Substitutions in a minibinder against a DUF2000 domain-containing protein

The target is a DUF2000 domain-containing protein: MKRIAIILDKNLEIGAASNVAALLMGQASLKDPNLYSEVPVLDKNNVQHAGIKFSTVILKAGENQLLNLIKSISEDTPNLNSVVFSQTGQFLNNAFDEYSLEISSKETEETKIVGVIVWGEDELVRMATKKYSVLK

The starting binder is: NKPPWLMTEAEQEAIRNEYKQEALSAARRSLKRLIKKEGSPEAPKVQAFKAKLTSLAAAVGDPVLLARMKQVLAQ

A model of the two together, with the target as the first chain:
């Protein structure tokens, strides 16, 4: 059984935090389309509802905790998937080419990461994220 | 600390220019580290990095930035 965890910088305002979570979930679903139902979930009026198949939790962490999480995934749990989002993307709105160049020229530690999505096997995700608090 | 969605067009352009300068500086640092790690400026990973950044800089559509990036990547 899979699990999805989105960990956001604790200092983001609710609007910014919501935006970062949406961008991360969008990118994760492109990388792993099986997070969502292949068949649309429709109500009686044919309105489509989100077909998410797995538990999704929103957590908060400090900047250093986010960097440590990314390192831990790459070093200790390579079977987990992750995507990150940085402050660069928040400030380079409508400037994708500049954003892409900036991110591609840097090491991960040189970016100001404000959000991480992690997904994969339920127990591995729980273990990797057990120390973070729920975003309220 | 004005949030991005409240910035004027001029302020947004200033931010983009700051990030262009940072991209050049970061590319210089990353290239030096990668050459050292790979042992040669001719290593396949070094050449791929140069090609990737040249392509991304071209896509920005700023000829001055592209020229400066090519200089940085020439070492």
């Amino acid at each position: 059984m899979k699990r999805i965890a989105i960990i956001l910088d604790k200092n983001l305002e609710i609007g910014a935090a919501s935006n970062v979570a949406a961008l991360l979930m969008g990118q994760a679903s492109l990388k792993d389309p099986n997070l969502y139902s292949e068949v649309p979930v429709l109500d009686k009026n044919n309105v489509q509802h989100a077909g998410i198949k797995f538990s999704t939790v929103i957590l908060k962490a400090g900047e250093n905790q986010l960097l440590n999480l990314i390192k831990s995934i790459s070093e200790d749990t390579p079977n987990l998937n992750s995507v990150v989002f940085s402050q660069t993307g928040q400030f380079l709105n409508n400037a994708f080419d500049e954003y892409s160049l900036e991110i591609s020229s840097k090491e991960t530690e040189e970016t100001k990461i404000v959000g991480v999505i992690v997904w994969g096997e339920d127990e591995l995700v729980r273990m990797a994220t057990k120390k973070y608090s729920v975003l309220k | 600390n004005k949030p991005p969605w409240l910035m004027t067009e001029a302020e947004q352009e200033a931010i983009r220019n700051e990030y262009k300068q940072e991209a050049l500086s970061a590319a210089r640092r990353s290239l030096k580290r990668l050459i050292k790690k790979e042992g040669s400026p001719e290593a396949p990973k070094v050449q791929a990095f140069k090609a990737k950044l040249t392509s991304l800089a071209a896509a920005v559509g700023d000829p001055v930035l592209l020229a400066r990036m090519k200089q940085v990547l020439a070492q």

All structures and binding changes described here are a computer model's predictions, not measurements.

1. The predicted affinity conferred by E22S+A26S about equals that of the starting design, which we keep. In the binder's first helix, E22 forms a salt bridge with target K106 but sits close to the like-charged E102, whereas serine hydrogen-bonds to both. Losing an attraction and a repulsion together may be an even trade. S26 rests against target S105 and K106, as the alanine does.

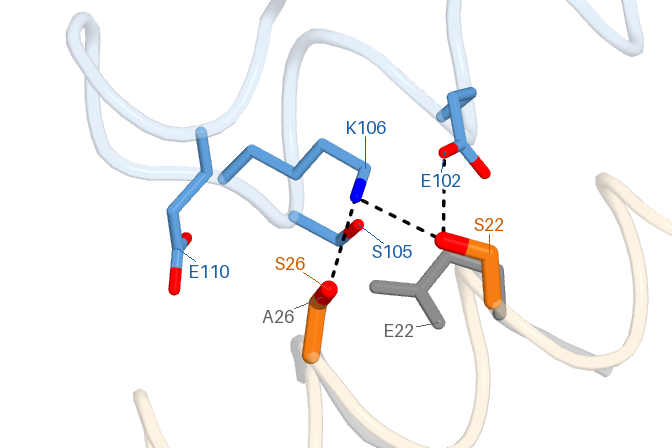
E22S+A26S near target E102, S105, K106 and E110, with old side chains gray, new ones orange and target residues blue. Each close-up shows one of several predicted models, with close polar atoms joined by dashes; some don't hold up in repeat predictions, and the text doesn't count them.

2. After R29H+L56Q, the binder is predicted to bind more loosely. R29 pairs with target E110, and L56, in the second helix, lies against target S100 and L101. Histidine is shorter and mostly uncharged, and glutamine makes a greasy contact polar, so either could be responsible. The variant cannot be placed reliably, leaving its contacts unknown.

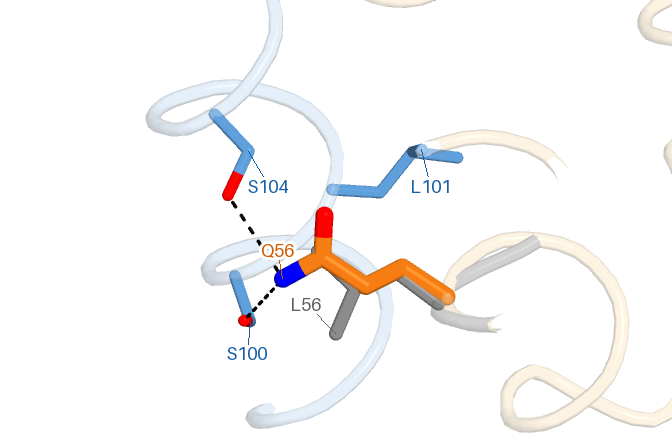
L56Q beside target S100, L101 and S104.

3. The A27S variant is expected to bind about as strongly as the starting design, which stays. Alanine and serine both just graze target S105, so the added hydroxyl apparently finds little to do.

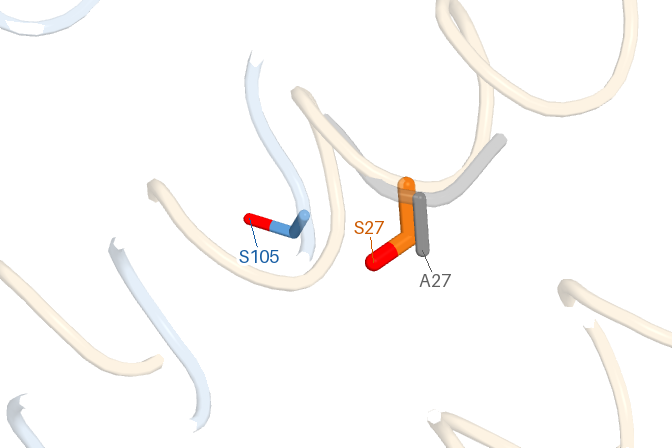
A27S beside target S105.

4. The predicted affinity conferred by Y19L+S30N exceeds that of the starting design, and both substitutions are carried forward. In the first helix, Y19 contacts target T88, F91, L92 and E102; the smaller leucine keeps T88 and E102 and trades the others for E98. N30 retains the serine's hydrogen bond to the target's S105 backbone and also reaches E110.

The binder seems to resettle: its P4 and Q12 pick up target N93, and its R16 meets E98. Meanwhile its A23 loses a backbone hydrogen bond to E102, R33 its salt bridge to E107, and L56 its contact with S100. We cannot divide the credit between the two substitutions.

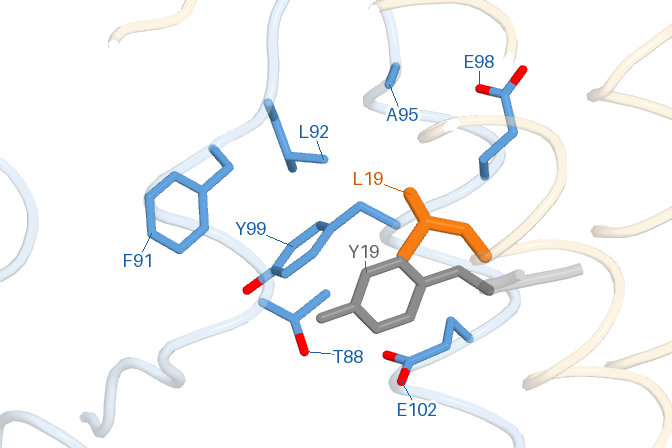
Y19L among target T88, F91, L92, A95, E98, Y99 and E102.

5. After N1L+Q12H, the binder is predicted to bind as before, and neither substitution is kept. At the binder's N-terminus, leucine makes fuller contact with target F91 than asparagine does, while H12 preserves the glutamine's hydrogen bond to N93. Binder R16 gains a hydrogen bond to the N93 backbone, but P4 loses touch with that residue, so the changes may cancel.

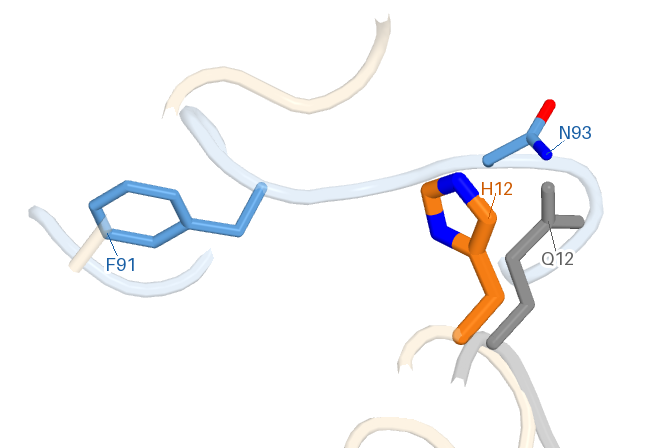
Q12H near target F91 and N93.

6. The L65F variant is expected to bind less strongly than the best design so far. From the third helix, both side chains reach target L101, and in the variant binder L53 does too. The contacts do not explain the loss; perhaps the ring fits poorly between the binder's helices.

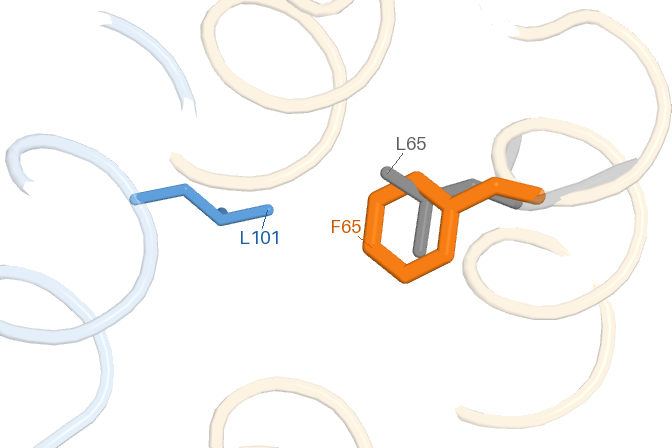
L65F beside target L101.

7. The predicted affinity conferred by A23G trails that of the best design so far. The alanine nestles against target L101 and E102, and glycine replaces that packing with backbone hydrogen bonds to E102 and S105. Binder W5, L19 and L56 gain contacts, but P4 and Q12 let go of target N93, and R16 of E98. The methyl group probably helps both to seat the binder and to stabilize its first helix.

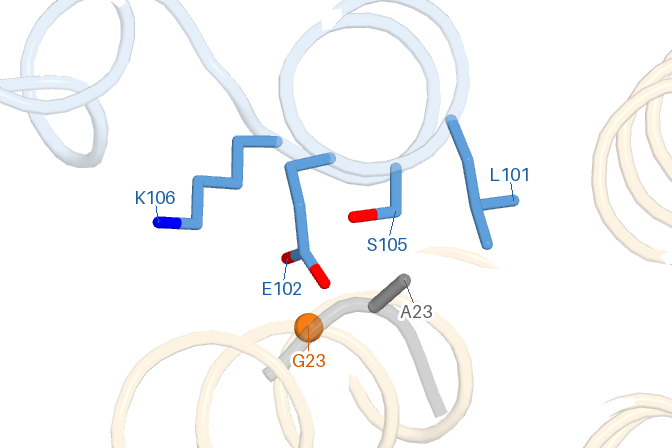
A23G near target L101, E102, S105 and K106.

8. After A23F+R29A, the binder is predicted to bind far more loosely. No dependable complex emerges, so we can only reason from the old contacts. A phenyl ring probably crowds the space against target L101 and E102, and alanine at 29 cannot form the salt bridge to E110. Either or both could matter.

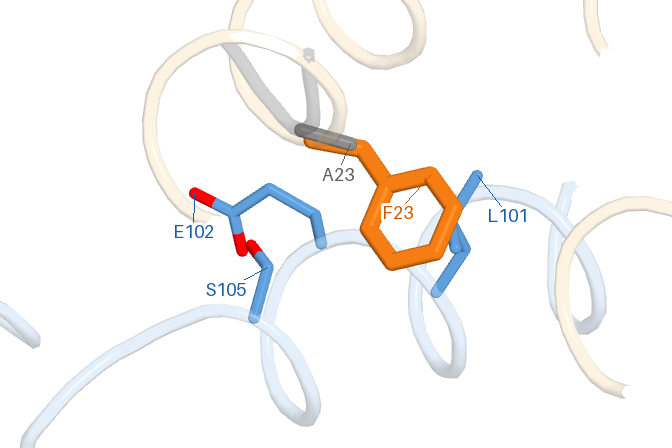
A23F laid onto the earlier design's pose, with target L101, E102 and S105.

9. The K20Y+L65I variant is expected to bind much less strongly than the best design so far. Tyrosine still lies against target E98, but lacks the lysine's complementary charge, and neighboring binder L19 loses its contact with E98. The β-branched I65 only brushes target L101, which leucine reaches well. Binder L56 regains target S100, apparently too little compensation.

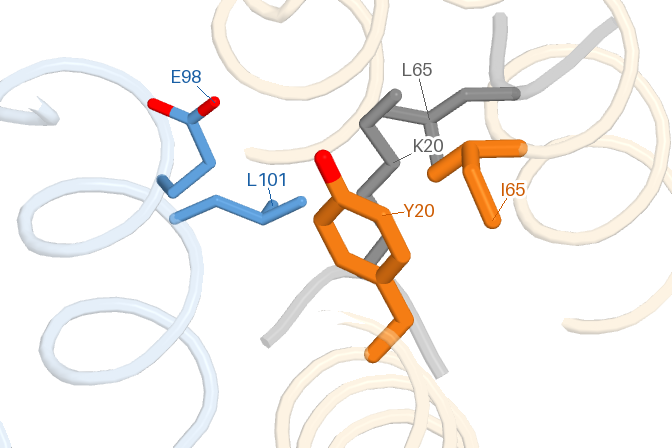
K20Y+L65I with target E98 and L101.

10. The predicted affinity conferred by R16A+A27D falls far below that of the best design so far. Alanine removes the long, positive side chain lying along target A95 and E98. Aspartate puts a charge beside S105, facing a generally acidic surface. Both are plausible costs, but the variant's position is too uncertain to tell us more.

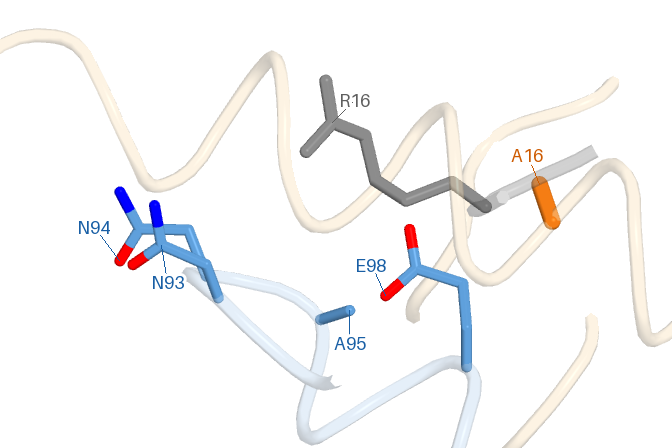
R16A laid onto the earlier design's pose, with target N93, N94, A95 and E98.

11. After L53T, the binder is predicted to bind more loosely. Leucine reaches from the second helix to target S104 and S105, while the shorter threonine only skims L101 and S105. Binder F49 also loses S105, and the distant P4 and Q12 lose N93, suggesting that leucine's bulk helps set the angle of the whole binder.

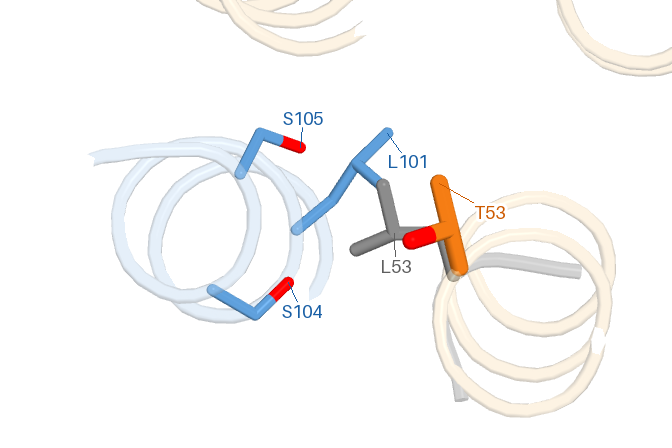
L53T near target L101, S104 and S105.

12. The A27Q+V60H variant is expected to bind far less strongly than the best design so far. V60 sits against target D97 and E98, where histidine may be too bulky, and glutamine may likewise need more room than position 27 has beside S105. With no trustworthy placement, we cannot single out either.

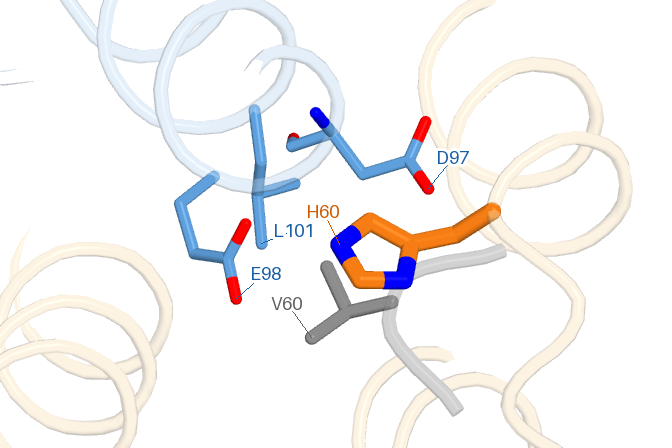
V60H with target D97, E98 and L101.

13. The predicted affinity conferred by E22S+A26S, now on top of Y19L+S30N, exceeds that of the best design so far, and the pair is kept. Again, S22 replaces a salt bridge to target K106 and a repulsion from E102 with hydrogen bonds to both, and S26 keeps the alanine's contacts with S105 and K106. This time binder L53 also gains target L101. The same pair makes no clear difference in trial 1, so its value seems to depend on how the surrounding residues seat the helix.

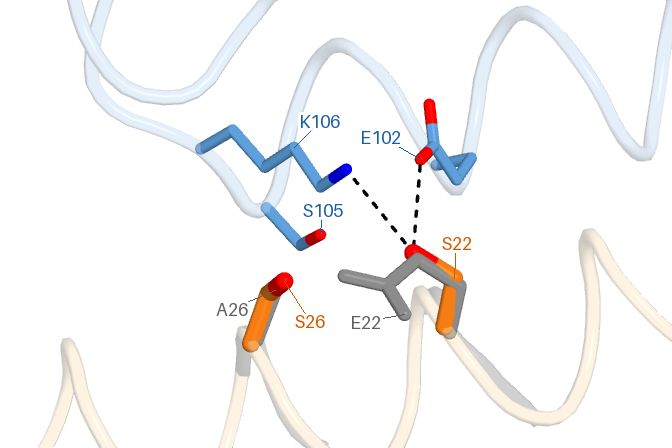
E22S+A26S near target E102, S105 and K106.

14. After Q12D, the binder is predicted to bind more tightly, and the aspartate is carried forward. Like glutamine, it contacts and hydrogen-bonds to N93 in a target loop. Binder L19 gains target L92, while M7 loses F91. Since glutamine and histidine also bond to N93, the bond alone does not explain the gain; a shorter, charged acceptor may hold the loop in a better position.

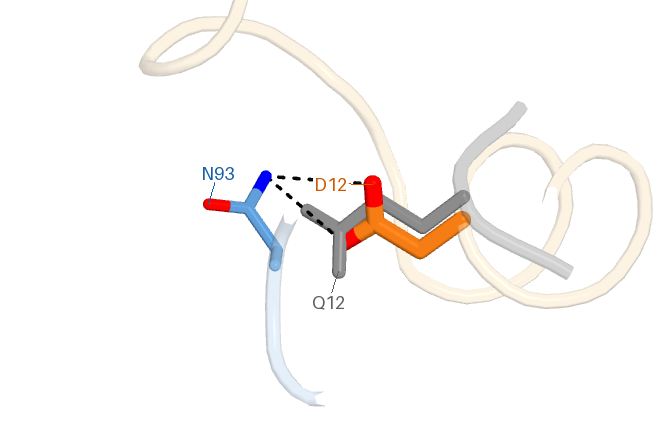
Q12D beside target N93.

15. The P4Y+L65D variant is expected to bind much less strongly than the best design so far. P4, in the binder's N-terminal loop, rests on target F91 and makes a backbone hydrogen bond to N93, an arrangement that proline's rigidity may support. Aspartate at 65 puts a charge where leucine meets the nonpolar target L101. The model cannot settle on a complex, so these remain suspicions.

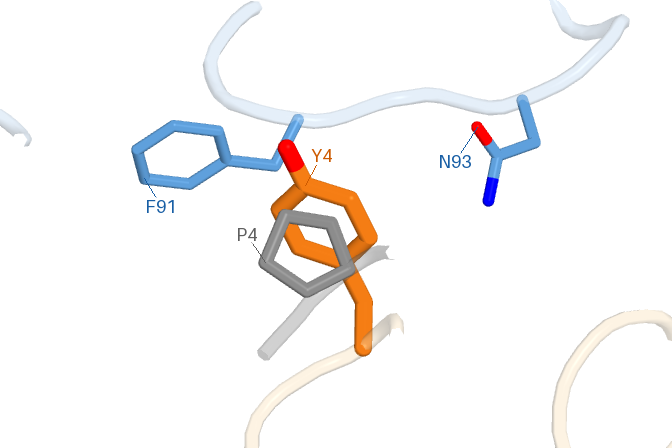
P4Y laid onto the earlier design's pose, with target F91 and N93.

16. The predicted affinity conferred by S22Y+S26Q trails that of the best design so far by a wide margin. The serines fit against target E102, S105 and K106, with S22 supplying hydrogen bonds. Enlarging both may push the helices apart, although the variant's placement is too doubtful to show it.

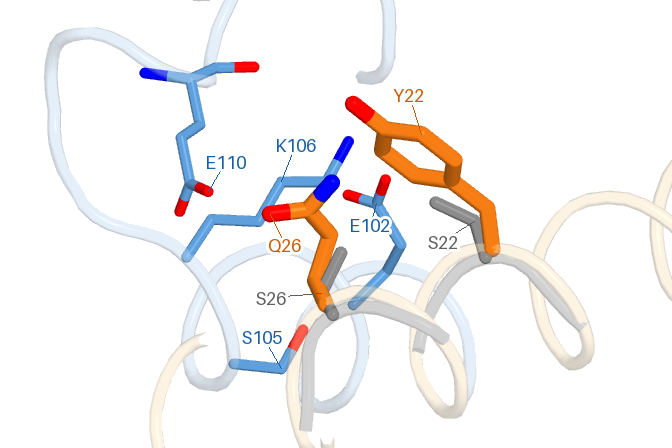
S22Y+S26Q laid onto the earlier design's pose, with target E102, S105, K106 and E110.

17. After R16L, the binder is predicted to bind far more loosely. By now R16 hydrogen-bonds to the target backbone at N93 and N94, besides lying along A95 and E98. Leucine keeps the packing but has neither hydrogen-bond donors nor charge, and binder L65 also loses target L101. This lone substitution suggests that the guanidinium group matters, consistent with trial 10.

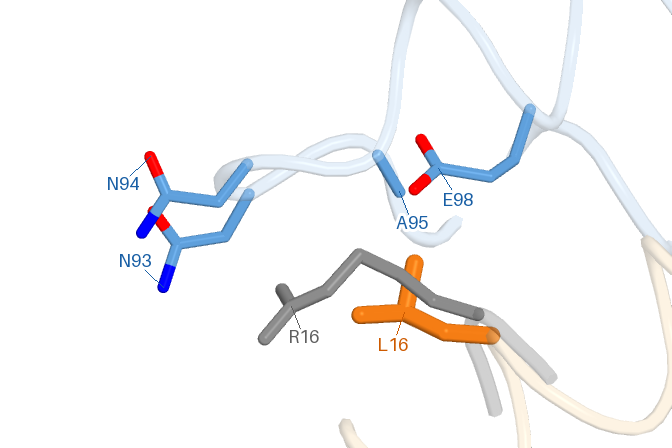
R16L near target N93, N94, A95 and E98.

18. The S26E+A59R variant is expected to bind far less strongly than the best design so far. Glutamate keeps the serine's contact with target K106, but loses S105 and brings its charge close to E110. Binder S22 loses its hydrogen bond to K106, and L19 its contact with L92. Arginine at 59, like alanine, hardly reaches target D97. The contacts point toward S26E, though it is not tested alone.

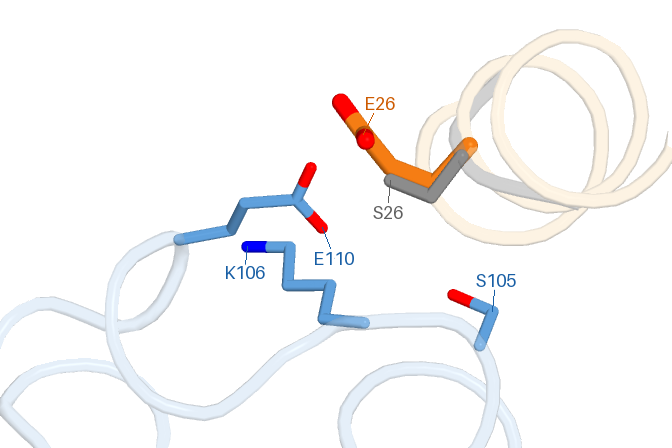
S26E near target S105, K106 and E110.

The best design overall comes from trial 14 and carries Q12D+Y19L+E22S+A26S+S30N. It has a confidently modeled interface and is predicted to bind far better than the start.

Its sequence is: NKPPWLMTEAEDEAIRNELKQSALSSARRNLKRLIKKEGSPEAPKVQAFKAKLTSLAAAVGDPVLLARMKQVLAQ

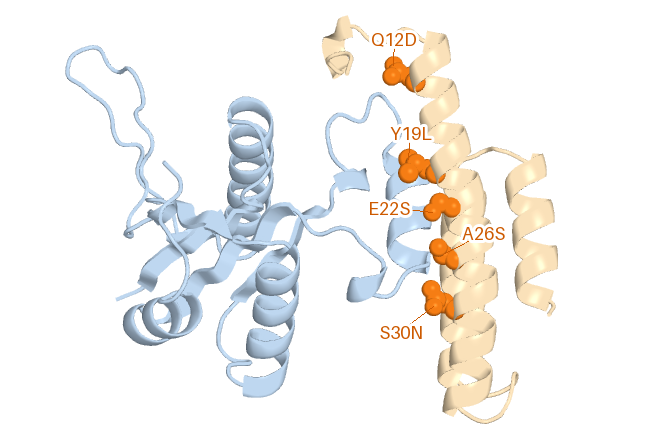
The final complex, with the target pale blue, the binder pale orange and side chains that differ from the start as orange spheres.

The predictions favor a binder that surrounds target L101 with nonpolar side chains: A23, L53, L56, A57, L65 and M69, with V60 alongside at D97 and E98. Fit seems to count as much as greasiness, since glycine at 23, threonine at 53 and phenylalanine at 65 each lower the predicted affinity on their own.

Along the first helix, the model prefers small residues at 22, 23, 26 and 27, with S22 hydrogen-bonding to target E102 and K106 once L19 and N30 are present. At the target's loop around N93, it favors aspartate at binder position 12 and arginine at 16, with P4 against F91. The best design also sets K20 against target E98, and R29, N30 and R33 against E110, though these are never varied singly.

The predictions argue against losing the R16 guanidinium and, less directly because those substitutions come in pairs, against bulk on the close-fitting face of the first helix, polar groups against target L101, and acidic side chains near target E110.